Biochemist: The target is a carbonic anhydrase from Anaeroplasma, and the binder is a 64-residue minibinder.

Target sequence: MNKRIINKDLALSWLIEGNNDYMDAKQNHHGDISKEIRSHTHHHGQNPFAIIVSCSDSRVIPENIFMKGIGDLFVIRVAGNVLDDYGLASIEYALDHLDCKLIMVLGHTKCGAIGASLEGTHPSYIGLLTNHIKESIGNTMNPTLACKKNVLFEMNRIKKEVINNKEEFNDVLIVGGIYHTSTGKVQIL

Starting design: SRILTNEEFQVKKAVAGYVKVAKRAREKGNLAGSQKARAKLAELAREYPDSGNRFIAEREDELR

How do they fit together?

Structural biologist: Every structure and outcome here is computed, with no measured affinity behind it. The binder's first helix makes most of the contacts. Its Asn6 and Phe9 face the target's Ile37, His40 and His44, its middle meets the target's Ile5, Ile6, Leu10 and Trp14, and its Lys13, Lys20 and Arg24 pair with target acids. Glutamates on the second helix reach the target's Lys3.

Biochemist: What do the binder replacements Phe9→Thr and Arg24→Ala do?

Structural biologist: Phe9 rests against the target's Ile37 and His40, while Arg24 forms salt bridges with its Glu17 and Asp21. The candidate is expected to reduce affinity. It has no reliable placement, and either the smaller nonpolar surface or the missing charge could be responsible.

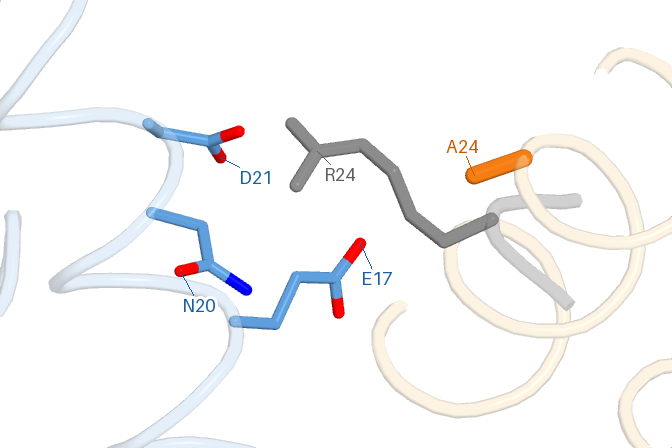
Arg24→Ala beside the target's Glu17, Asn20 and Asp21, with the old side chain gray, the new one orange and target residues blue. Only one of the repeated predictions is pictured each time, with dashes for its possible hydrogen bonds; the text goes by what most predictions agree on, which may be fewer bonds.

Biochemist: And Ala16→Ser?

Structural biologist: Ala16 has no consistent partner on the target. Predicted binding is about unchanged, so the starting design remains the incumbent. The serine candidate's position is uncertain, leaving the hydroxyl's role unclear.

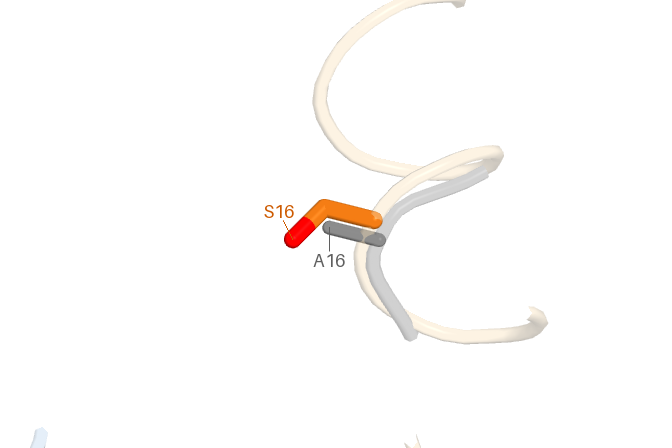
Ala16→Ser, with no target residue near enough to draw.

Biochemist: How about Asn6→Ser with Gln10→Phe?

Structural biologist: Asn6 lies against the target's His44, and Gln10 against its Ile5 and Asn47. The pair is predicted to impair binding. No dependable arrangement emerges. Phenylalanine gives up glutamine's hydrogen-bonding groups, which may matter, but the shorter serine could also contribute.

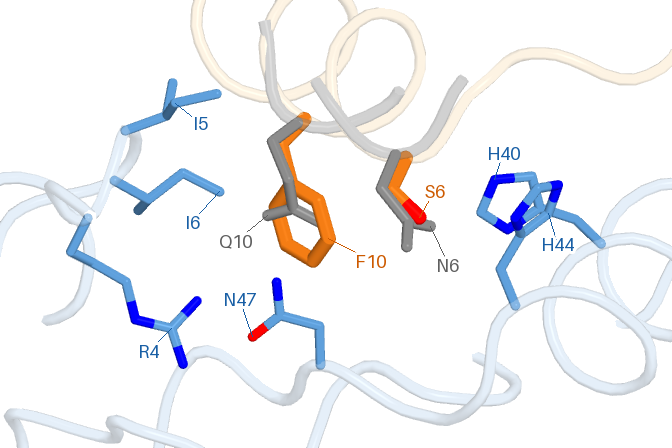
Gln10→Phe and Asn6→Ser near the target's Ile5, His44 and Asn47.

Biochemist: Suppose we take Gln10→His and Gly17→Trp.

Structural biologist: Gln10 has those same partners, and Gly17 only grazes the target's Leu10 and Trp14. This gives a predicted loss. The docking is again uncertain, though a large indole might well crowd a spot where glycine is already within reach of the target.

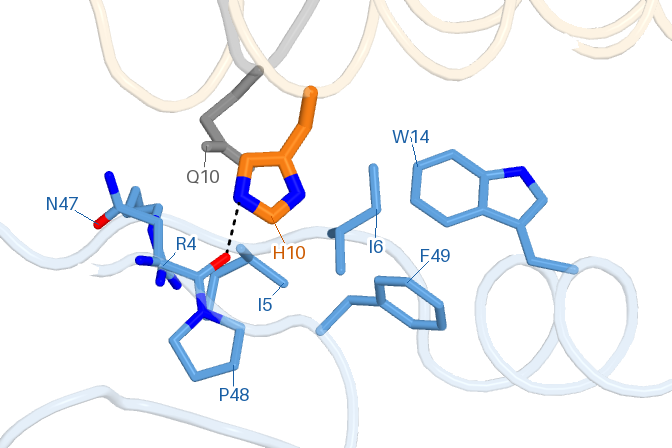
Gln10→His near the target's Arg4, Ile5, Ile6 and Asn47.

Biochemist: What about Phe9→Leu and Val21→Leu?

Structural biologist: Phe9 contacts the target's Ile37 and His40, while Val21 just brushes its Ser13 and Glu17. Together these are expected to enhance affinity, and the candidate becomes the incumbent. Leu9 keeps both partners, the longer Leu21 settles against its two, and the backbone of binder Leu4 gains a hydrogen bond to target His40. A closer fit is plausible, but neither leucine can be credited alone.

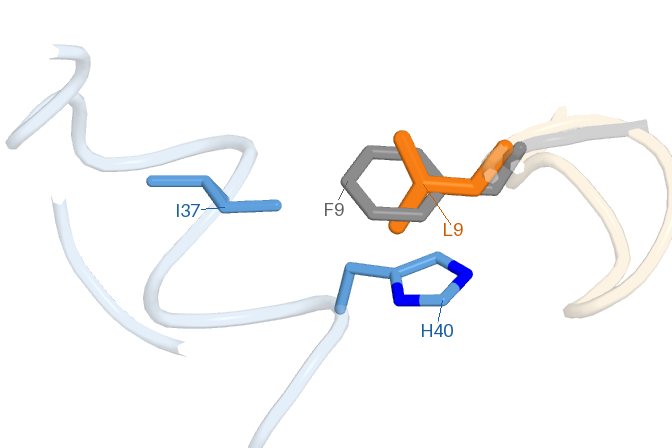
Phe9→Leu beside the target's Ile37 and His40.

Biochemist: Then Asn6→Arg with Ser34→Glu?

Structural biologist: Asn6 now skims the target's His40 and His44, and Ser34 makes no lasting contact. Expected affinity stays about level, so neither is kept. Arg6 hydrogen-bonds to the backbone of target His44 and Gln46, binder Gln10 bonds to target Asn47, and Glu34 finds no partner. Exposed hydrogen bonds may merely substitute for bonds to water.

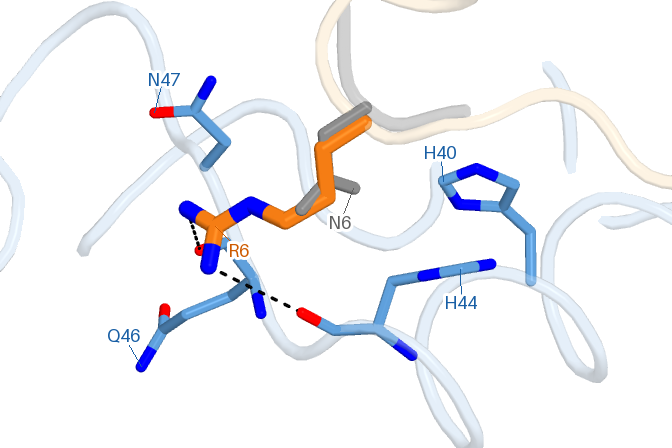
Asn6→Arg near the target's His40, His44, Gln46 and Asn47.

Biochemist: What does Gly17→Ala do?

Structural biologist: Gly17 sits at the fringe of the target's Leu10 and Trp14. There is a large predicted gain, and Ala17 joins the incumbent. Its methyl group nestles against both residues, probably filling a small hydrophobic gap. Alanine also favors a helix more than glycine does, which may steady the binding face.

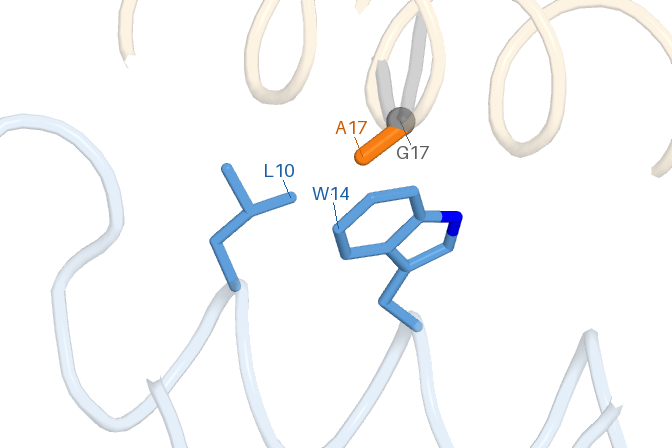
Gly17→Ala beside the target's Leu10 and Trp14.

Biochemist: And Lys13→Met with Tyr48→Met?

Structural biologist: Lys13 lies along the target's Ile6 and Trp14 and forms a salt bridge with its Asp72. Tyr48 leans on target Ile5. The candidate is predicted to diminish binding sharply. Met13 touches target Ile6 and Phe49 but cannot pair with the acid. Met48 still reaches Ile5, although binder Val11 loses that contact and Gln10 leaves target Asn47. The missing salt bridge is a likely cost, but losing the tyrosine ring may matter too.

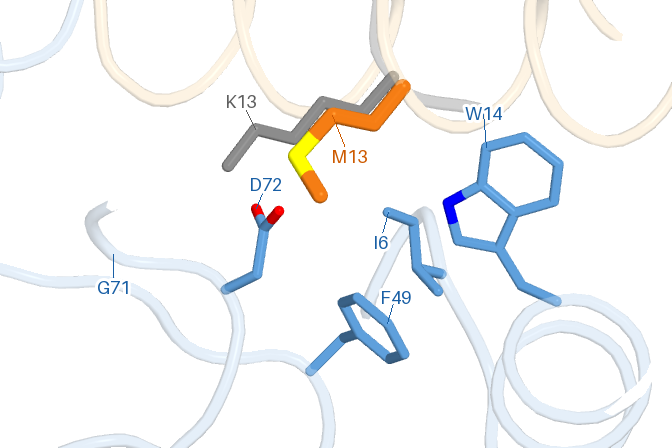
Lys13→Met near the target's Ile6, Trp14, Phe49 and Asp72.

Biochemist: How do Ile3→Met and Gln10→Glu fare?

Structural biologist: Ile3 contacts the target's His40 and His43, and Gln10 its Ile5 and Asn47. They are predicted to boost binding, and both are carried forward. Met3 extends to target Ser39 and His44 as well. Glu10 forms a salt bridge with target Arg4 and hydrogen-bonds to Asn47 and the backbone of Ile5 and Ile6. A carboxylate seems well suited to that cluster of donors, though the replacements come together. Binder Lys20 also gains target Trp14, while Leu9 and Lys13 give up some nonpolar contacts.

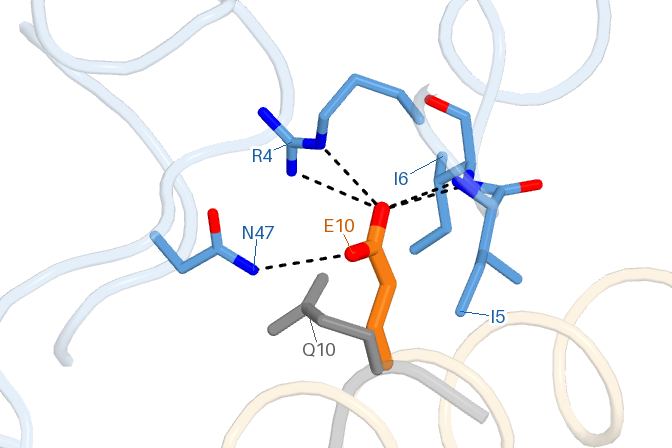
Gln10→Glu among the target's Arg4, Ile5, Ile6 and Asn47.

Biochemist: What happens with Glu10→Arg?

Structural biologist: Glu10 holds that network with the target's Arg4, Ile5, Ile6 and Asn47. The result is a large predicted loss. Arg10 still lies against both isoleucines and bonds to Asn47, but the salt bridge and the bonds to the isoleucine backbone vanish. It presumably suffers from bringing positive charge near Arg4 and offering donors where acceptors are needed.

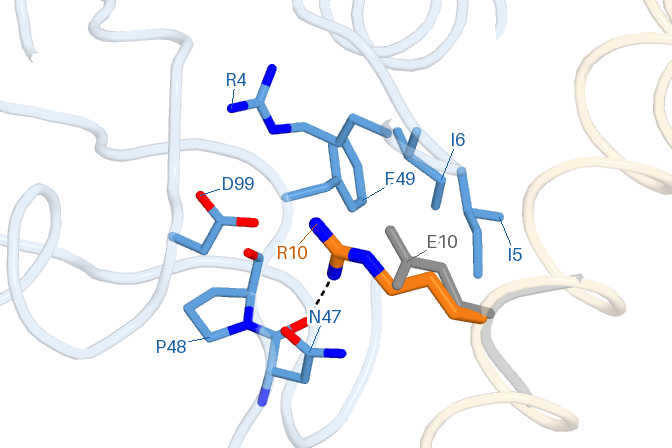
Glu10→Arg near the target's Arg4, Ile5, Ile6 and Asn47.

Biochemist: And Met3→Glu?

Structural biologist: Met3 spreads across the target's Ser39, His40, His43 and His44. Predicted affinity hardly moves, so methionine stays. Glu3 hydrogen-bonds to Ser39, His43 and His44 and rests against His40. This patch apparently accepts polar and nonpolar partners about equally.

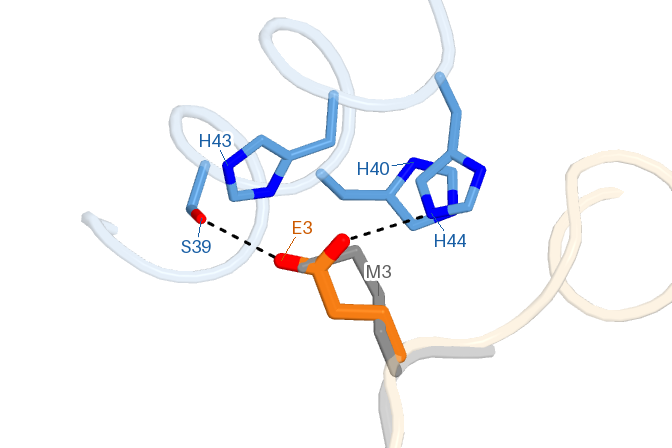
Met3→Glu beside the target's Ser39, His40, His43 and His44.

Biochemist: Consider Leu9→Asn with Ala14→Leu.

Structural biologist: Leu9 contacts the target's His40, and Ala14 lightly touches its Ile5, Ile6 and Leu10. This is expected to reduce affinity greatly. The candidate cannot be placed with confidence. Asparagine may be too polar for position 9, leucine too bulky for position 14, or both.

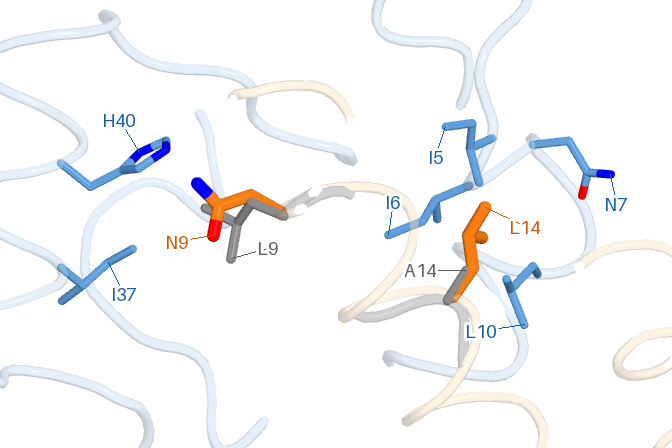
Ala14→Leu and Leu9→Asn, laid onto the earlier design's pose, near the target's Ile5, Ile6, Leu10, Ile37 and His40.

Biochemist: What about Glu10→Asp?

Structural biologist: Glu10 engages the target's Arg4 and Asn47 and the backbone of its Ile5 and Ile6. Aspartate is predicted to impair binding. It keeps the Arg4 salt bridge and the Asn47 hydrogen bond, but loses both backbone bonds. Being one carbon shorter, it probably cannot reach them, so charge alone seems insufficient.

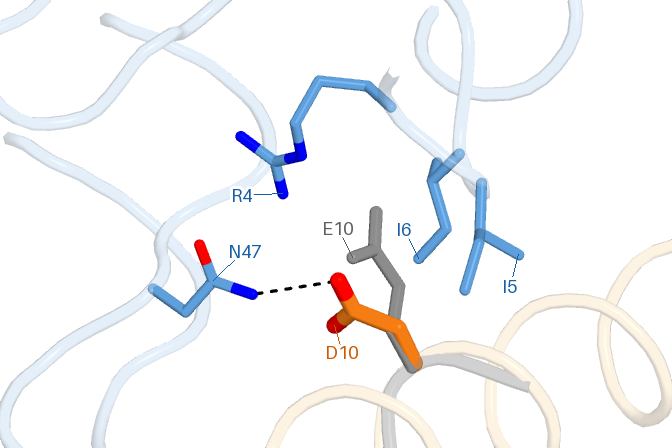
Glu10→Asp near the target's Arg4, Ile5, Ile6 and Asn47.

Biochemist: And Arg24→Gly?

Structural biologist: Arg24 forms salt bridges with the target's Glu17, Asp21 and Asp24 and touches its Asn20. Predicted binding is essentially the same, and the incumbent stands. Gly24 retains none of those contacts, so these salt bridges may be too exposed to add much. That hints at Thr9 in the earlier loss involving Ala24, although the surrounding design has changed.

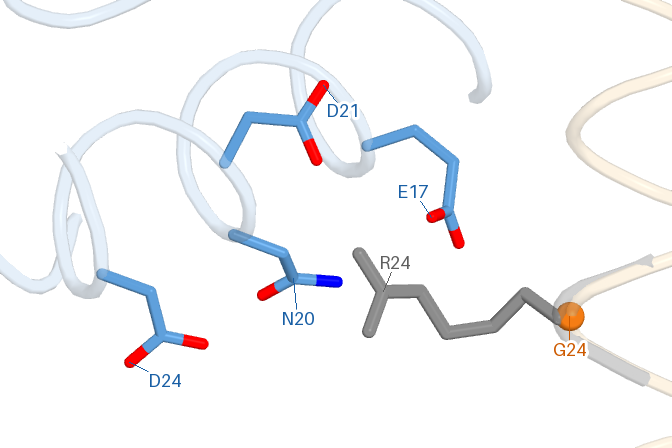
Arg24→Gly near the target's Glu17, Asn20, Asp21 and Asp24.

Biochemist: How about Lys20→Arg and Leu21→Trp?

Structural biologist: Lys20 runs along the target's Trp14 and Glu17 and pairs with its Asp21, while Leu21 meets its Ser13. A steep loss is predicted. Arg20 keeps only the salt bridge, Trp21 makes glancing contact with target Ser13 and Glu17, and binder Arg24 loses target Asp21. The larger side chains may keep this stretch of helix from seating closely.

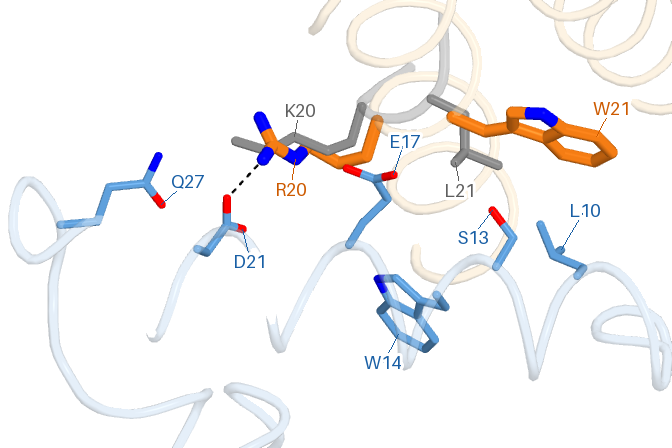
Lys20→Arg and Leu21→Trp near the target's Ser13, Trp14, Glu17 and Asp21.

Biochemist: What do Ala14→Val and Ala16→Ile do?

Structural biologist: Ala14 grazes the target's Ile5, Ile6 and Leu10, and Ala16 its Trp14. They are predicted to diminish binding substantially. Val14 presses against all three neighbors, while Ile16 has no stable partner. Binder Val11 loses target Ile5, and Lys20 loses target Trp14 and Glu17. Added bulk may shift the helix, and both new residues branch at the beta carbon, which suits helices less than alanine does.

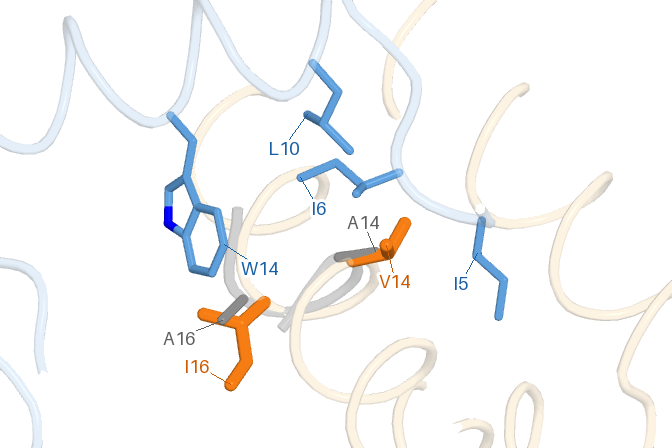
Ala14→Val and Ala16→Ile near the target's Ile5, Ile6, Leu10 and Trp14.

Biochemist: And Ala17→Met with Arg24→Tyr?

Structural biologist: Ala17 fits against the target's Leu10 and Trp14, and Arg24 pairs with the three target acids. The pair is expected to reduce affinity severely. Met17 keeps both neighbors and adds target Glu17, while Tyr24 makes no persistent contact. Since glycine is tolerated at 24, overfilling position 17 is the likelier cause, though tyrosine could carry its own penalty.

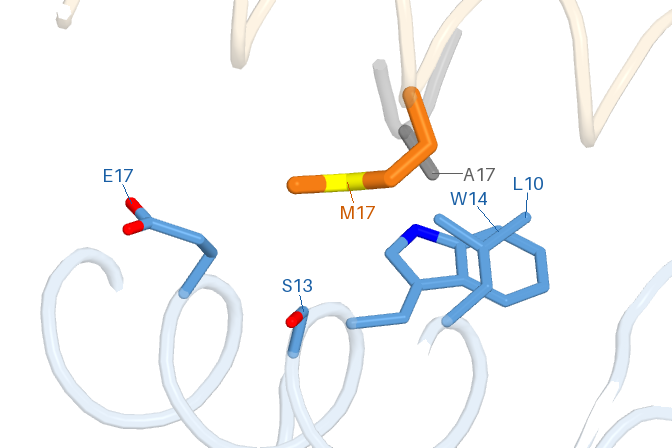
Ala17→Met near the target's Leu10, Ser13, Trp14 and Glu17.

Biochemist: Which design comes out best overall?

Structural biologist: The incumbent carrying Ile3→Met, Phe9→Leu, Gln10→Glu, Gly17→Ala and Val21→Leu. It has a confidently modelled interface and a large predicted gain over the start.

Final design: SRMLTNEELEVKKAVAAYVKLAKRAREKGNLAGSQKARAKLAELAREYPDSGNRFIAEREDELR

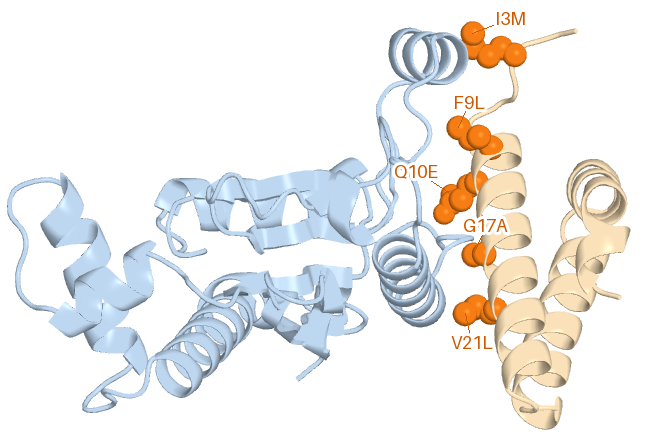
The final complex, with the target pale blue, the binder pale orange and side chains that differ from the start as orange spheres.

Biochemist: So what does this target want from a binder?

Structural biologist: The predictions most clearly favor alanine at binder position 17, against the target's Leu10 and Trp14, and glutamate at 10, long enough to reach the target's Arg4, Asn47 and the backbone of Ile5 and Ile6. Paired replacements less firmly support leucines at 9 and 21, lysines at 13 and 20 facing target Asp72 and Asp21, and tyrosine at 48. Positions 3, 6 and 24 look more forgiving.

They disfavor a shorter acid or a positive charge at 10 and, more tentatively, polar residues at 9 and extra bulk at 14, 17, 20 or 21. On this surface, a close fit appears to matter more than added contacts.